# Side-chain swaps in a minibinder against a Bet v I domain protein

An arginine stands out on a strand near the target's N-terminus, among valines, lysines and a glutamate. This strand, with nearby loops and helical residues, forms the site. The target is a Bet v I domain-containing protein from Asteraceae, and the binder is a 75-residue miniprotein. All structures and outcomes here are model predictions, plausible but untested by experiment.

Target sequence: MGIKGKVVREVDIKCGGNFIHEFFTHKPHEMAVIAPDIIRSCNLVFGQWGASGSVVSWQFIHDGKVASTKEMIEVGDNKIVFKVIEGDALKAYNALSFSIHVKEIGGKQFGVWSVEFQKVNATIPDPTSYLDMLCGFTKDMNAYVLKQTTA

Starting binder: MSLREAAEALAAEYRRELAERGVLSSSPRVDGNVVELTMTYLDPDADRPRFHDLEVEADNAAEVRELFDRLARYV

This is the structural model for those sequences.
């Protein structure tokens, strides 16, 4: 019935794949500066930036409302995973995680966002709104980097 | 009819509607009860086709049709 699944979308990256990986592993708290209309705050609650098993608290705008999550980070060589462990989203999803990796084709780099989910029941929509948000702030990152380089 | 056969038939059925929305191809894959739908489309601001992928569990052909309906509305 479509309760368990994954949605994936490719997004252009103009800020470089090394920047994306470095940013999400070591300084995701700066997202509140880069995309303040979406991300209100990002705080380390447990562990260290860049270390797998660390827990981050996010406050963000989702569907016109302020929402919050706590997410455990898993850092891989080319992939960062944010697993939701607390938040209002868990009322709708028994499991919810976000991941970003960078893909290169013909010398050009693309970000690939994935949202893995298990809905509490079949009436819960696919989490495409989270995917839209994730791709949206990647575009904001691109714009931010371009401003820094085109004075 | 298998899920694979249903997904292939539905991909053919939805091809025109998806093409009108700019989808170049939609390729179903089925593994057990897991159905994956991958769309590729041209983005005028990109120099390569882009993709959007949806992978979910489905138990029957009606649920696969629902996945195509959701996909068509999303794009």
């Amino acid at each position: 019935m479509g309760i368990k699944g994954k949605v994936v979308r490719e997004v252009d990256i103009k800020c470089g794949g090394n920047f994306i990986h470095e940013f999400f592993t070591h300084k995701p708290h700066e997202m509140a500066v880069i995309a303040p209309d979406i991300i209100r705050s990002c705080n380390l609650v447990f562990g260290q930036w860049g270390a797998s098993g660390s827990v981050v608290s996010w406050q963000f705008i989702h569907d016109g409302k302020v929402a919050s999550t706590k997410e455990m980070i898993e850092v891989g060589d080319n992939k960062i995973v944010f697993k939701v462990i607390e938040g209002d989203a868990l009322k709708a999803y028994n499991a919810l995680s976000f991941s970003i990796h960078v893909k290169e084709i013909g010398g050009k780099q693309f970000g690939v966002w994935s949202v893995e989910f298990q809905k509490v029941n079949a009436t819960i929509p696919d989490p495409t709104s989270y995917l839209d948000m994730l791709c949206g702030f990647t575009k904001d990152m691109n714009a931010y980097v371009l401003k820094q380089t085109t004075a | 009819m298998s899920l694979r056969e249903a997904a292939e038939a539905l991909a053919a059925e939805y091809r025109r509607e998806l093409a009108e929305r700019g989808v170049l191809s939609s390729s179903p894959r089925v593994d057990g009860n897991v159905v994956e739908l991958t769309m590729t489309y041209l983005d005028p601001d990109a120099d390569r086709p882009r993709f959007h992928d949806l992978e979910v569990e489905a138990d029957n052909a009606a649920e696969v049709r629902e996945l195509f309906d959701r996909l068509a509305r999303y794009v």

Each mutant carries one or more swaps in the binder and is compared with the best design so far.

## 1. D53Q/L54I/V56N

All three swaps lie on the binder's third strand. The starting design cannot be placed reliably on the target, so the old contacts are unknown. The mutant is predicted to bind far better and is carried forward. Q53 pairs its backbone with target V8, I54 rests against target V7, and N56 hydrogen-bonds to the backbone of target G2. Strand pairing probably anchors the binder, though no single swap can be credited.

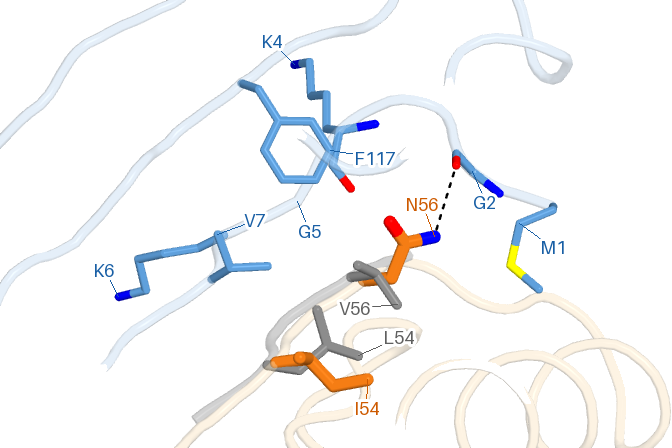
V56N and L54I near target M1, G2 and V7, with old side chains gray, new ones orange and target residues blue. These views use one predicted model apiece and draw its polar contacts as dashes; some don't hold up in repeat predictions, and the text doesn't count them.

## 2. H52P

Binder H52, on the third strand, hydrogen-bonds to the backbone of target V8. With proline, the design is predicted to bind better, and the swap stays. P52 only grazes the target, and binder F51 loses its backbone pairing with target E10. Meanwhile, binder R48 moves its salt bridge from target E10 to D12, so the gain may be indirect.

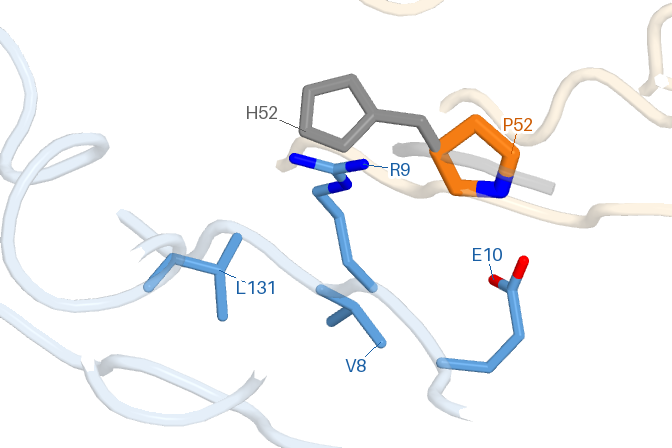
H52P beside target V8, R9 and E10.

## 3. F51L/E55D/N56F

Along the third strand, F51 lies against target E10, K103, I105, F110 and V112, E55 pairs with target K6, and N56 meets target M1 and G2. This mutant is predicted to bind far worse, with no dependable placement. Lost aromatic packing, aspartate's poor fit to strands or the missing asparagine hydrogen bond could each contribute.

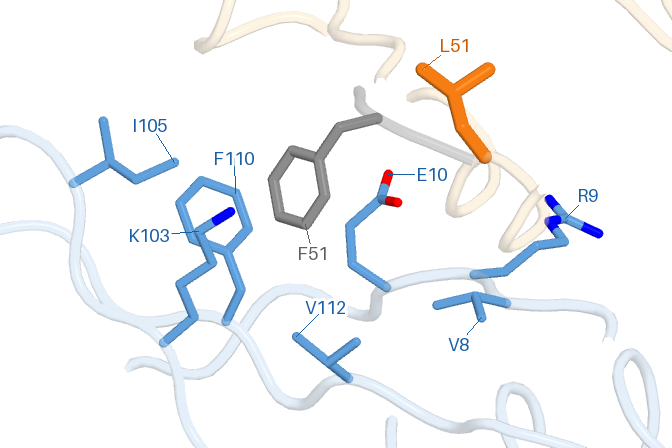
F51L laid onto the earlier pose, near target E10, F110 and V112.

## 4. R48E/N56V/Y74Q

Binder loop residue R48 forms a salt bridge with target D12, N56 bonds to target G2, and Y74, on the second helix, contacts target R9 and T128. Predicted binding is far worse, and the model settles on no clear complex. Repulsion between the new glutamate and target D12 is plausible, but cannot be separated from the other swaps.

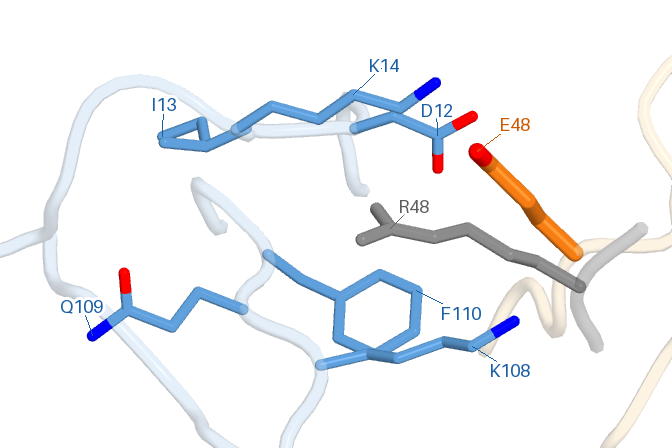
R48E laid onto the earlier pose, near target D12, K108 and F110.

## 5. R48K

Besides its salt bridge, binder R48 bonds to the backbone of target Q109 and touches target K108 and F110. The lysine mutant is predicted to bind far worse. K48 keeps most of these neighbours but makes neither the salt bridge nor the hydrogen bond. Arginine's reach and branched hydrogen-bonding group seem to matter beyond its charge.

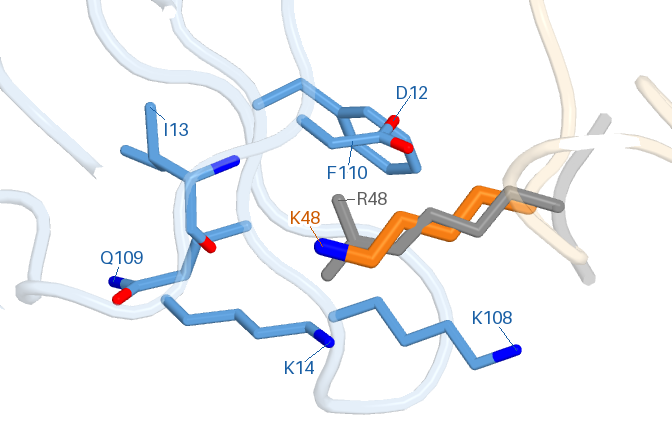
R48K beside target D12, Q109 and F110.

## 6. R50M

Binder R50, on the third strand, touches target E10 and forms a salt bridge with target D12. Methionine gives far worse predicted binding. M50 merely brushes E10, apparently surrendering a charge pair for little packing in return.

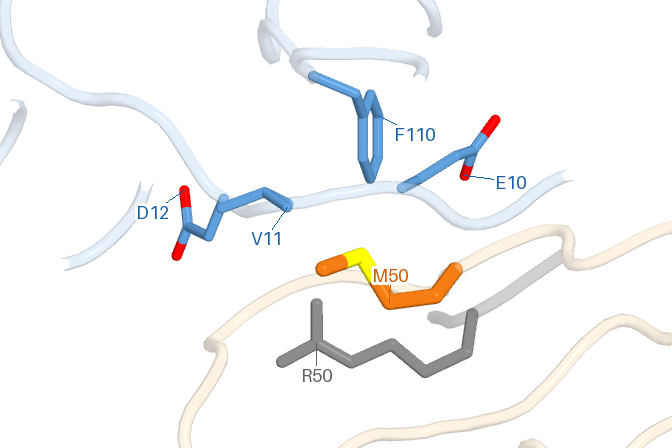
R50M beside target E10, V11 and D12.

## 7. R50M/P52V/E57D

Binder R50 bridges to target D12, P52 lightly touches target V8 and E10, and E57, further along the strand, pairs its backbone with target G2. The combination is predicted to bind far better and becomes the best design so far.

M50 now nestles against target E10, V11 and F110, and V52 meets target R9, while D57 loses the backbone bond. Binder R48 returns to target E10, and binder D45 and A46 gain contacts with target K14 and D12. Since R50M alone did poorly, its surroundings evidently matter. One possibility is that valine, which suits strands better than proline, lets methionine settle in.

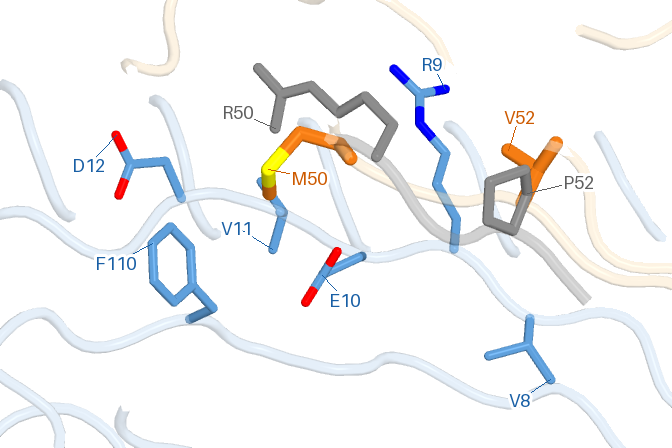
R50M and P52V near target R9, E10, V11 and F110.

## 8. D47E

In the binder's loop, D47 forms a salt bridge with target K108. Lengthening it by one carbon makes predicted binding far worse. E47 finds no lasting contact, and the binder shifts, losing packing against target K6, V8 and D12. The shorter acid probably fits this loop's geometry better.

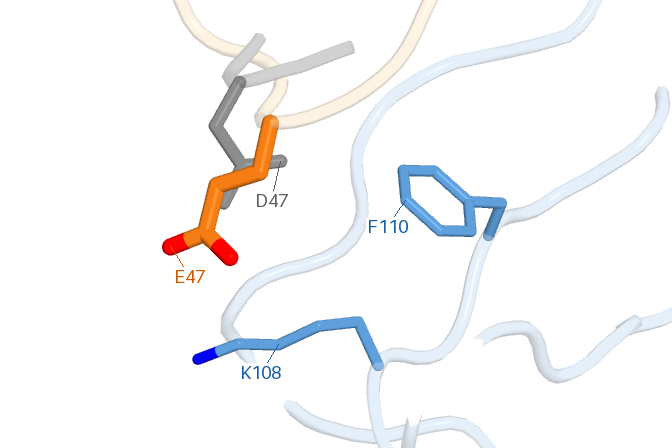
D47E near target K108 and F110.

## 9. R70E

From the binder's second helix, R70 forms a salt bridge with target D126, close to the like charge of target K119. The charge reversal is predicted to bind far worse and leaves the binder's position uncertain. Repulsion from D126 likely outweighs any attraction to K119.

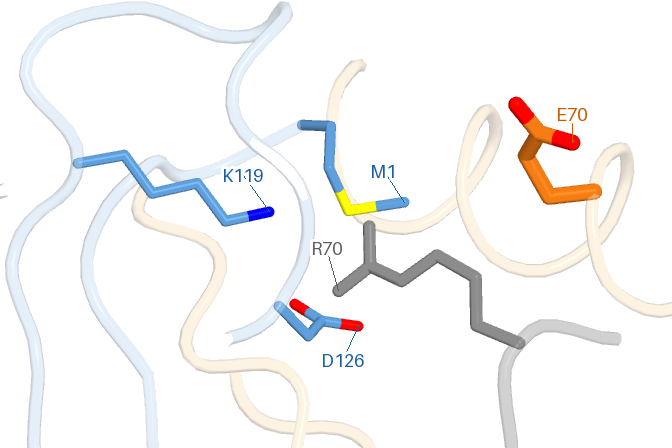
R70E laid onto the earlier pose, near target K119 and D126.

## 10. Y74Q

Binder Y74 now hydrogen-bonds to target R9 and D132 and lies against target T128 and L131. With glutamine, the design is predicted to bind far worse, and no reliable complex emerges. Glutamine can form hydrogen bonds, but presumably lacks the reach and flat surface to span the target's strand and helix.

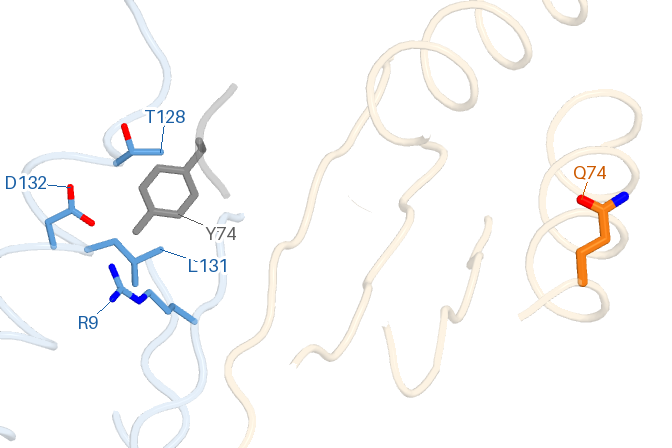
Y74Q laid onto the earlier pose, among target R9, T128, L131 and D132.

## 11. M50R

This swap restores arginine where binder M50 contacts target E10, V11 and F110. The prediction is far worse binding. R50 regains the salt bridge with target D12 but leaves V11 and F110, and binder D45 and A46 lose contacts. In this background, nonpolar packing appears to be worth more than the charge pair, the reverse of mutant 6.

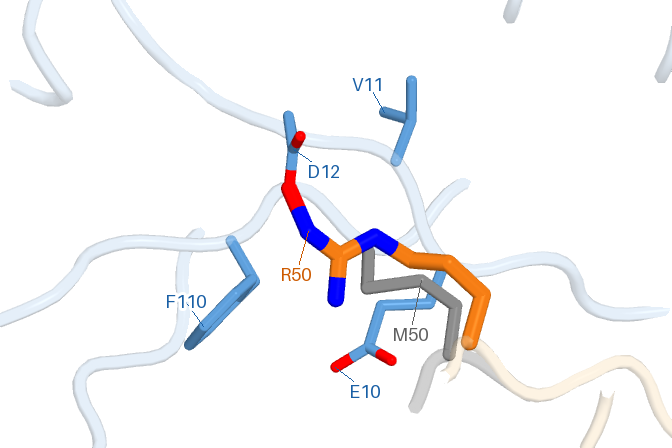
M50R beside target E10, V11, D12 and F110.

## 12. F51Y/V52E/R70M

Binder F51 touches target V8, E10 and V112, V52 touches target R9, and R70 pairs with target D126. The triple mutant is predicted to bind far worse. E52 gains a salt bridge with R9, but Y51 loses V8 and V112, and M70 cannot keep the bridge to D126. Together, the losses seem to outweigh the gain.

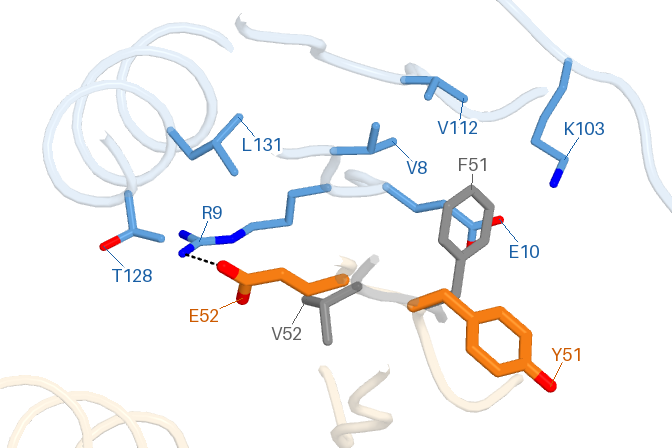
F51Y and V52E near target V8, R9, E10 and V112.

## 13. D45Y/L67F/Y74H

Binder loop residue D45 makes a backbone hydrogen bond to target K14 and a salt bridge with target K139. On the second helix, L67 skims target M1, and Y74 links target R9 and D132. Binding is predicted to be far worse, with no trustworthy placement. Lost polar contacts or the added bulk at position 67 may be responsible.

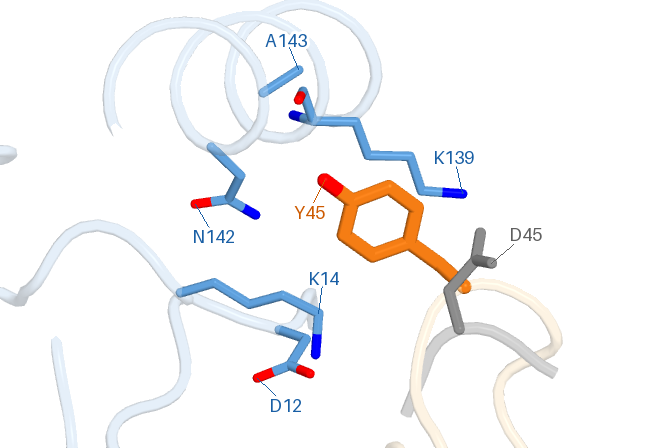
D45Y laid onto the earlier pose, near target K14 and K139.

## 14. P49V/E63F/E66A

Binder loop residue P49 scarcely reaches target E10. On the second helix, E63 and E66 both contact target M1, with E63 bonding to its backbone. These swaps give far worse predicted binding and a different docking arrangement. V49 meets target R9, F63 grazes target G2, and A66 has no steady partner. A looser loop or a weaker hold on the target's N-terminus could explain this.

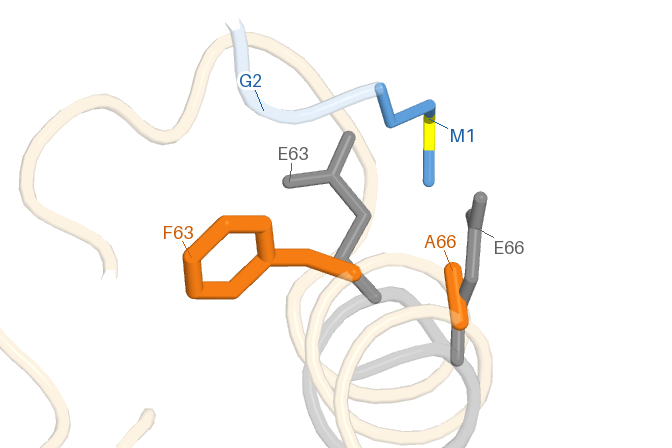
E63F and E66A near target M1 and G2.

## 15. Y41M/F51V/Y74F

Binder Y41, on the second strand, brushes target R9 and E10, F51 covers target V8 and V112, and Y74 bonds to target R9 and D132. The mutant is predicted to bind far worse. M41 makes no stable contact, and V51 keeps its backbone bonds but loses both valines. F74 still touches target T128 and L131, yet has no hydroxyl for hydrogen bonding. Any of these losses may contribute.

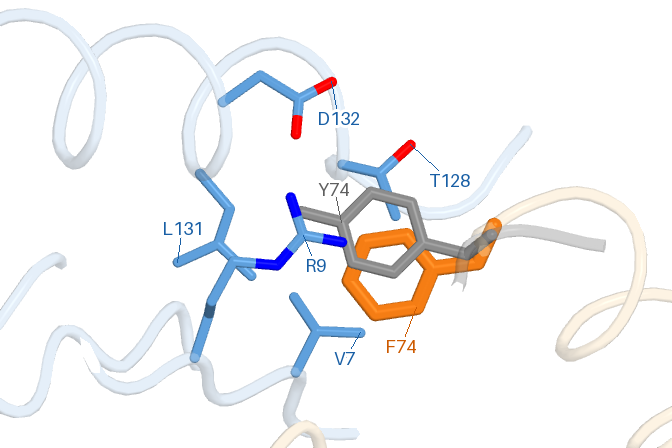
Y74F among target R9, T128, L131 and D132.

## 16. R48H

Binder R48 now forms a salt bridge with target E10 and leans on target F110. With histidine there, predicted binding is far worse. H48 has no consistent contact, and the binder shifts. Shorter and mostly uncharged, histidine probably cannot hold the loop against the target.

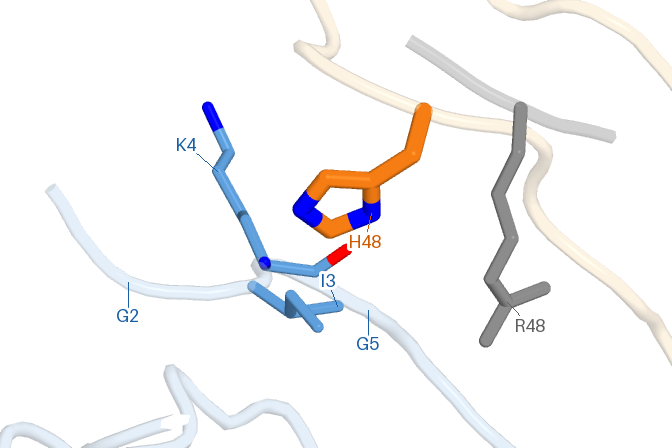
R48H with the old binder laid onto the new pose, showing target G2, I3, K4 and G5.

## 17. D57M

On the binder's third strand, D57 makes only glancing contact with target M1, G2 and K4. The methionine mutant is predicted to bind better and is kept. M57 recovers the backbone pairing with G2, while binder N56 and L67 gain packing against target G2 and M1, respectively. Glutamate made the same backbone bond, so the benefit may come from replacing aspartate with a residue better suited to a strand.

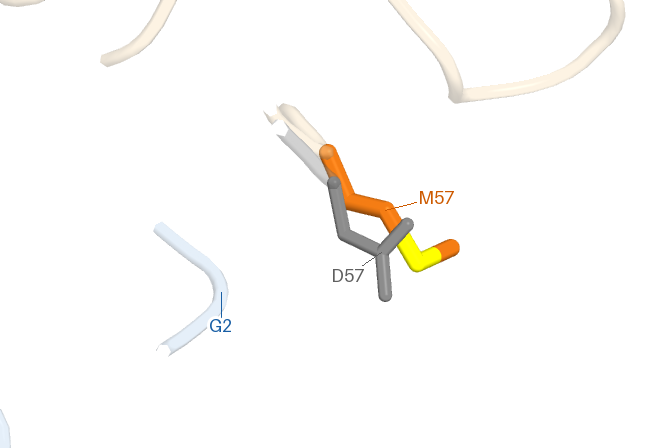
D57M beside target G2.

## What this target wants from a binder

Mutant 17 is the best design overall and is predicted to bind far better than the start. Its net changes are R50M/H52V/D53Q/L54I/V56N/E57M.

Final binder: MSLREAAEALAAEYRRELAERGVLSSSPRVDGNVVELTMTYLDPDADRPMFVQIENMADNAAEVRELFDRLARYV

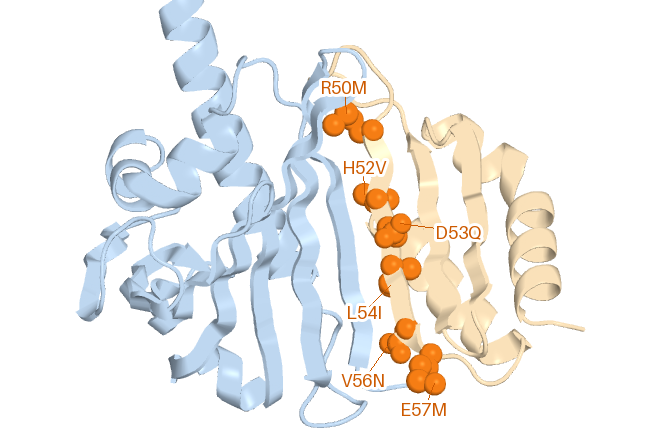
The final complex, with the target pale blue, the binder pale orange and side chains that differ from the start as orange spheres.

The predictions favor a binder strand that pairs along the target's N-terminal stretch, with the backbones of binder positions 51, 53, 55 and 57 bonded to target E10, V8, K6 and G2. Nonpolar side chains support this pairing: F51 against target V8 and V112, V52 against target R9, and I54 against target V7. M50 covers target V11, but is favored only after the accompanying swaps at 52 and 57. Binder N56 and E63 add hydrogen bonds at the target's N-terminus.

On either side of the strand, the models prefer specific polar partners. The binder's loop does best with a short acid at 47 and arginine at 48, near target E10. Its helix does best with arginine at 70, facing target D126, and tyrosine at 74, joining target R9 and D132. The predictions argue against an acid at 70, glutamine at 74, and even the seemingly mild swaps D47E and R48K. They also discourage gaining a salt bridge at the cost of existing packing.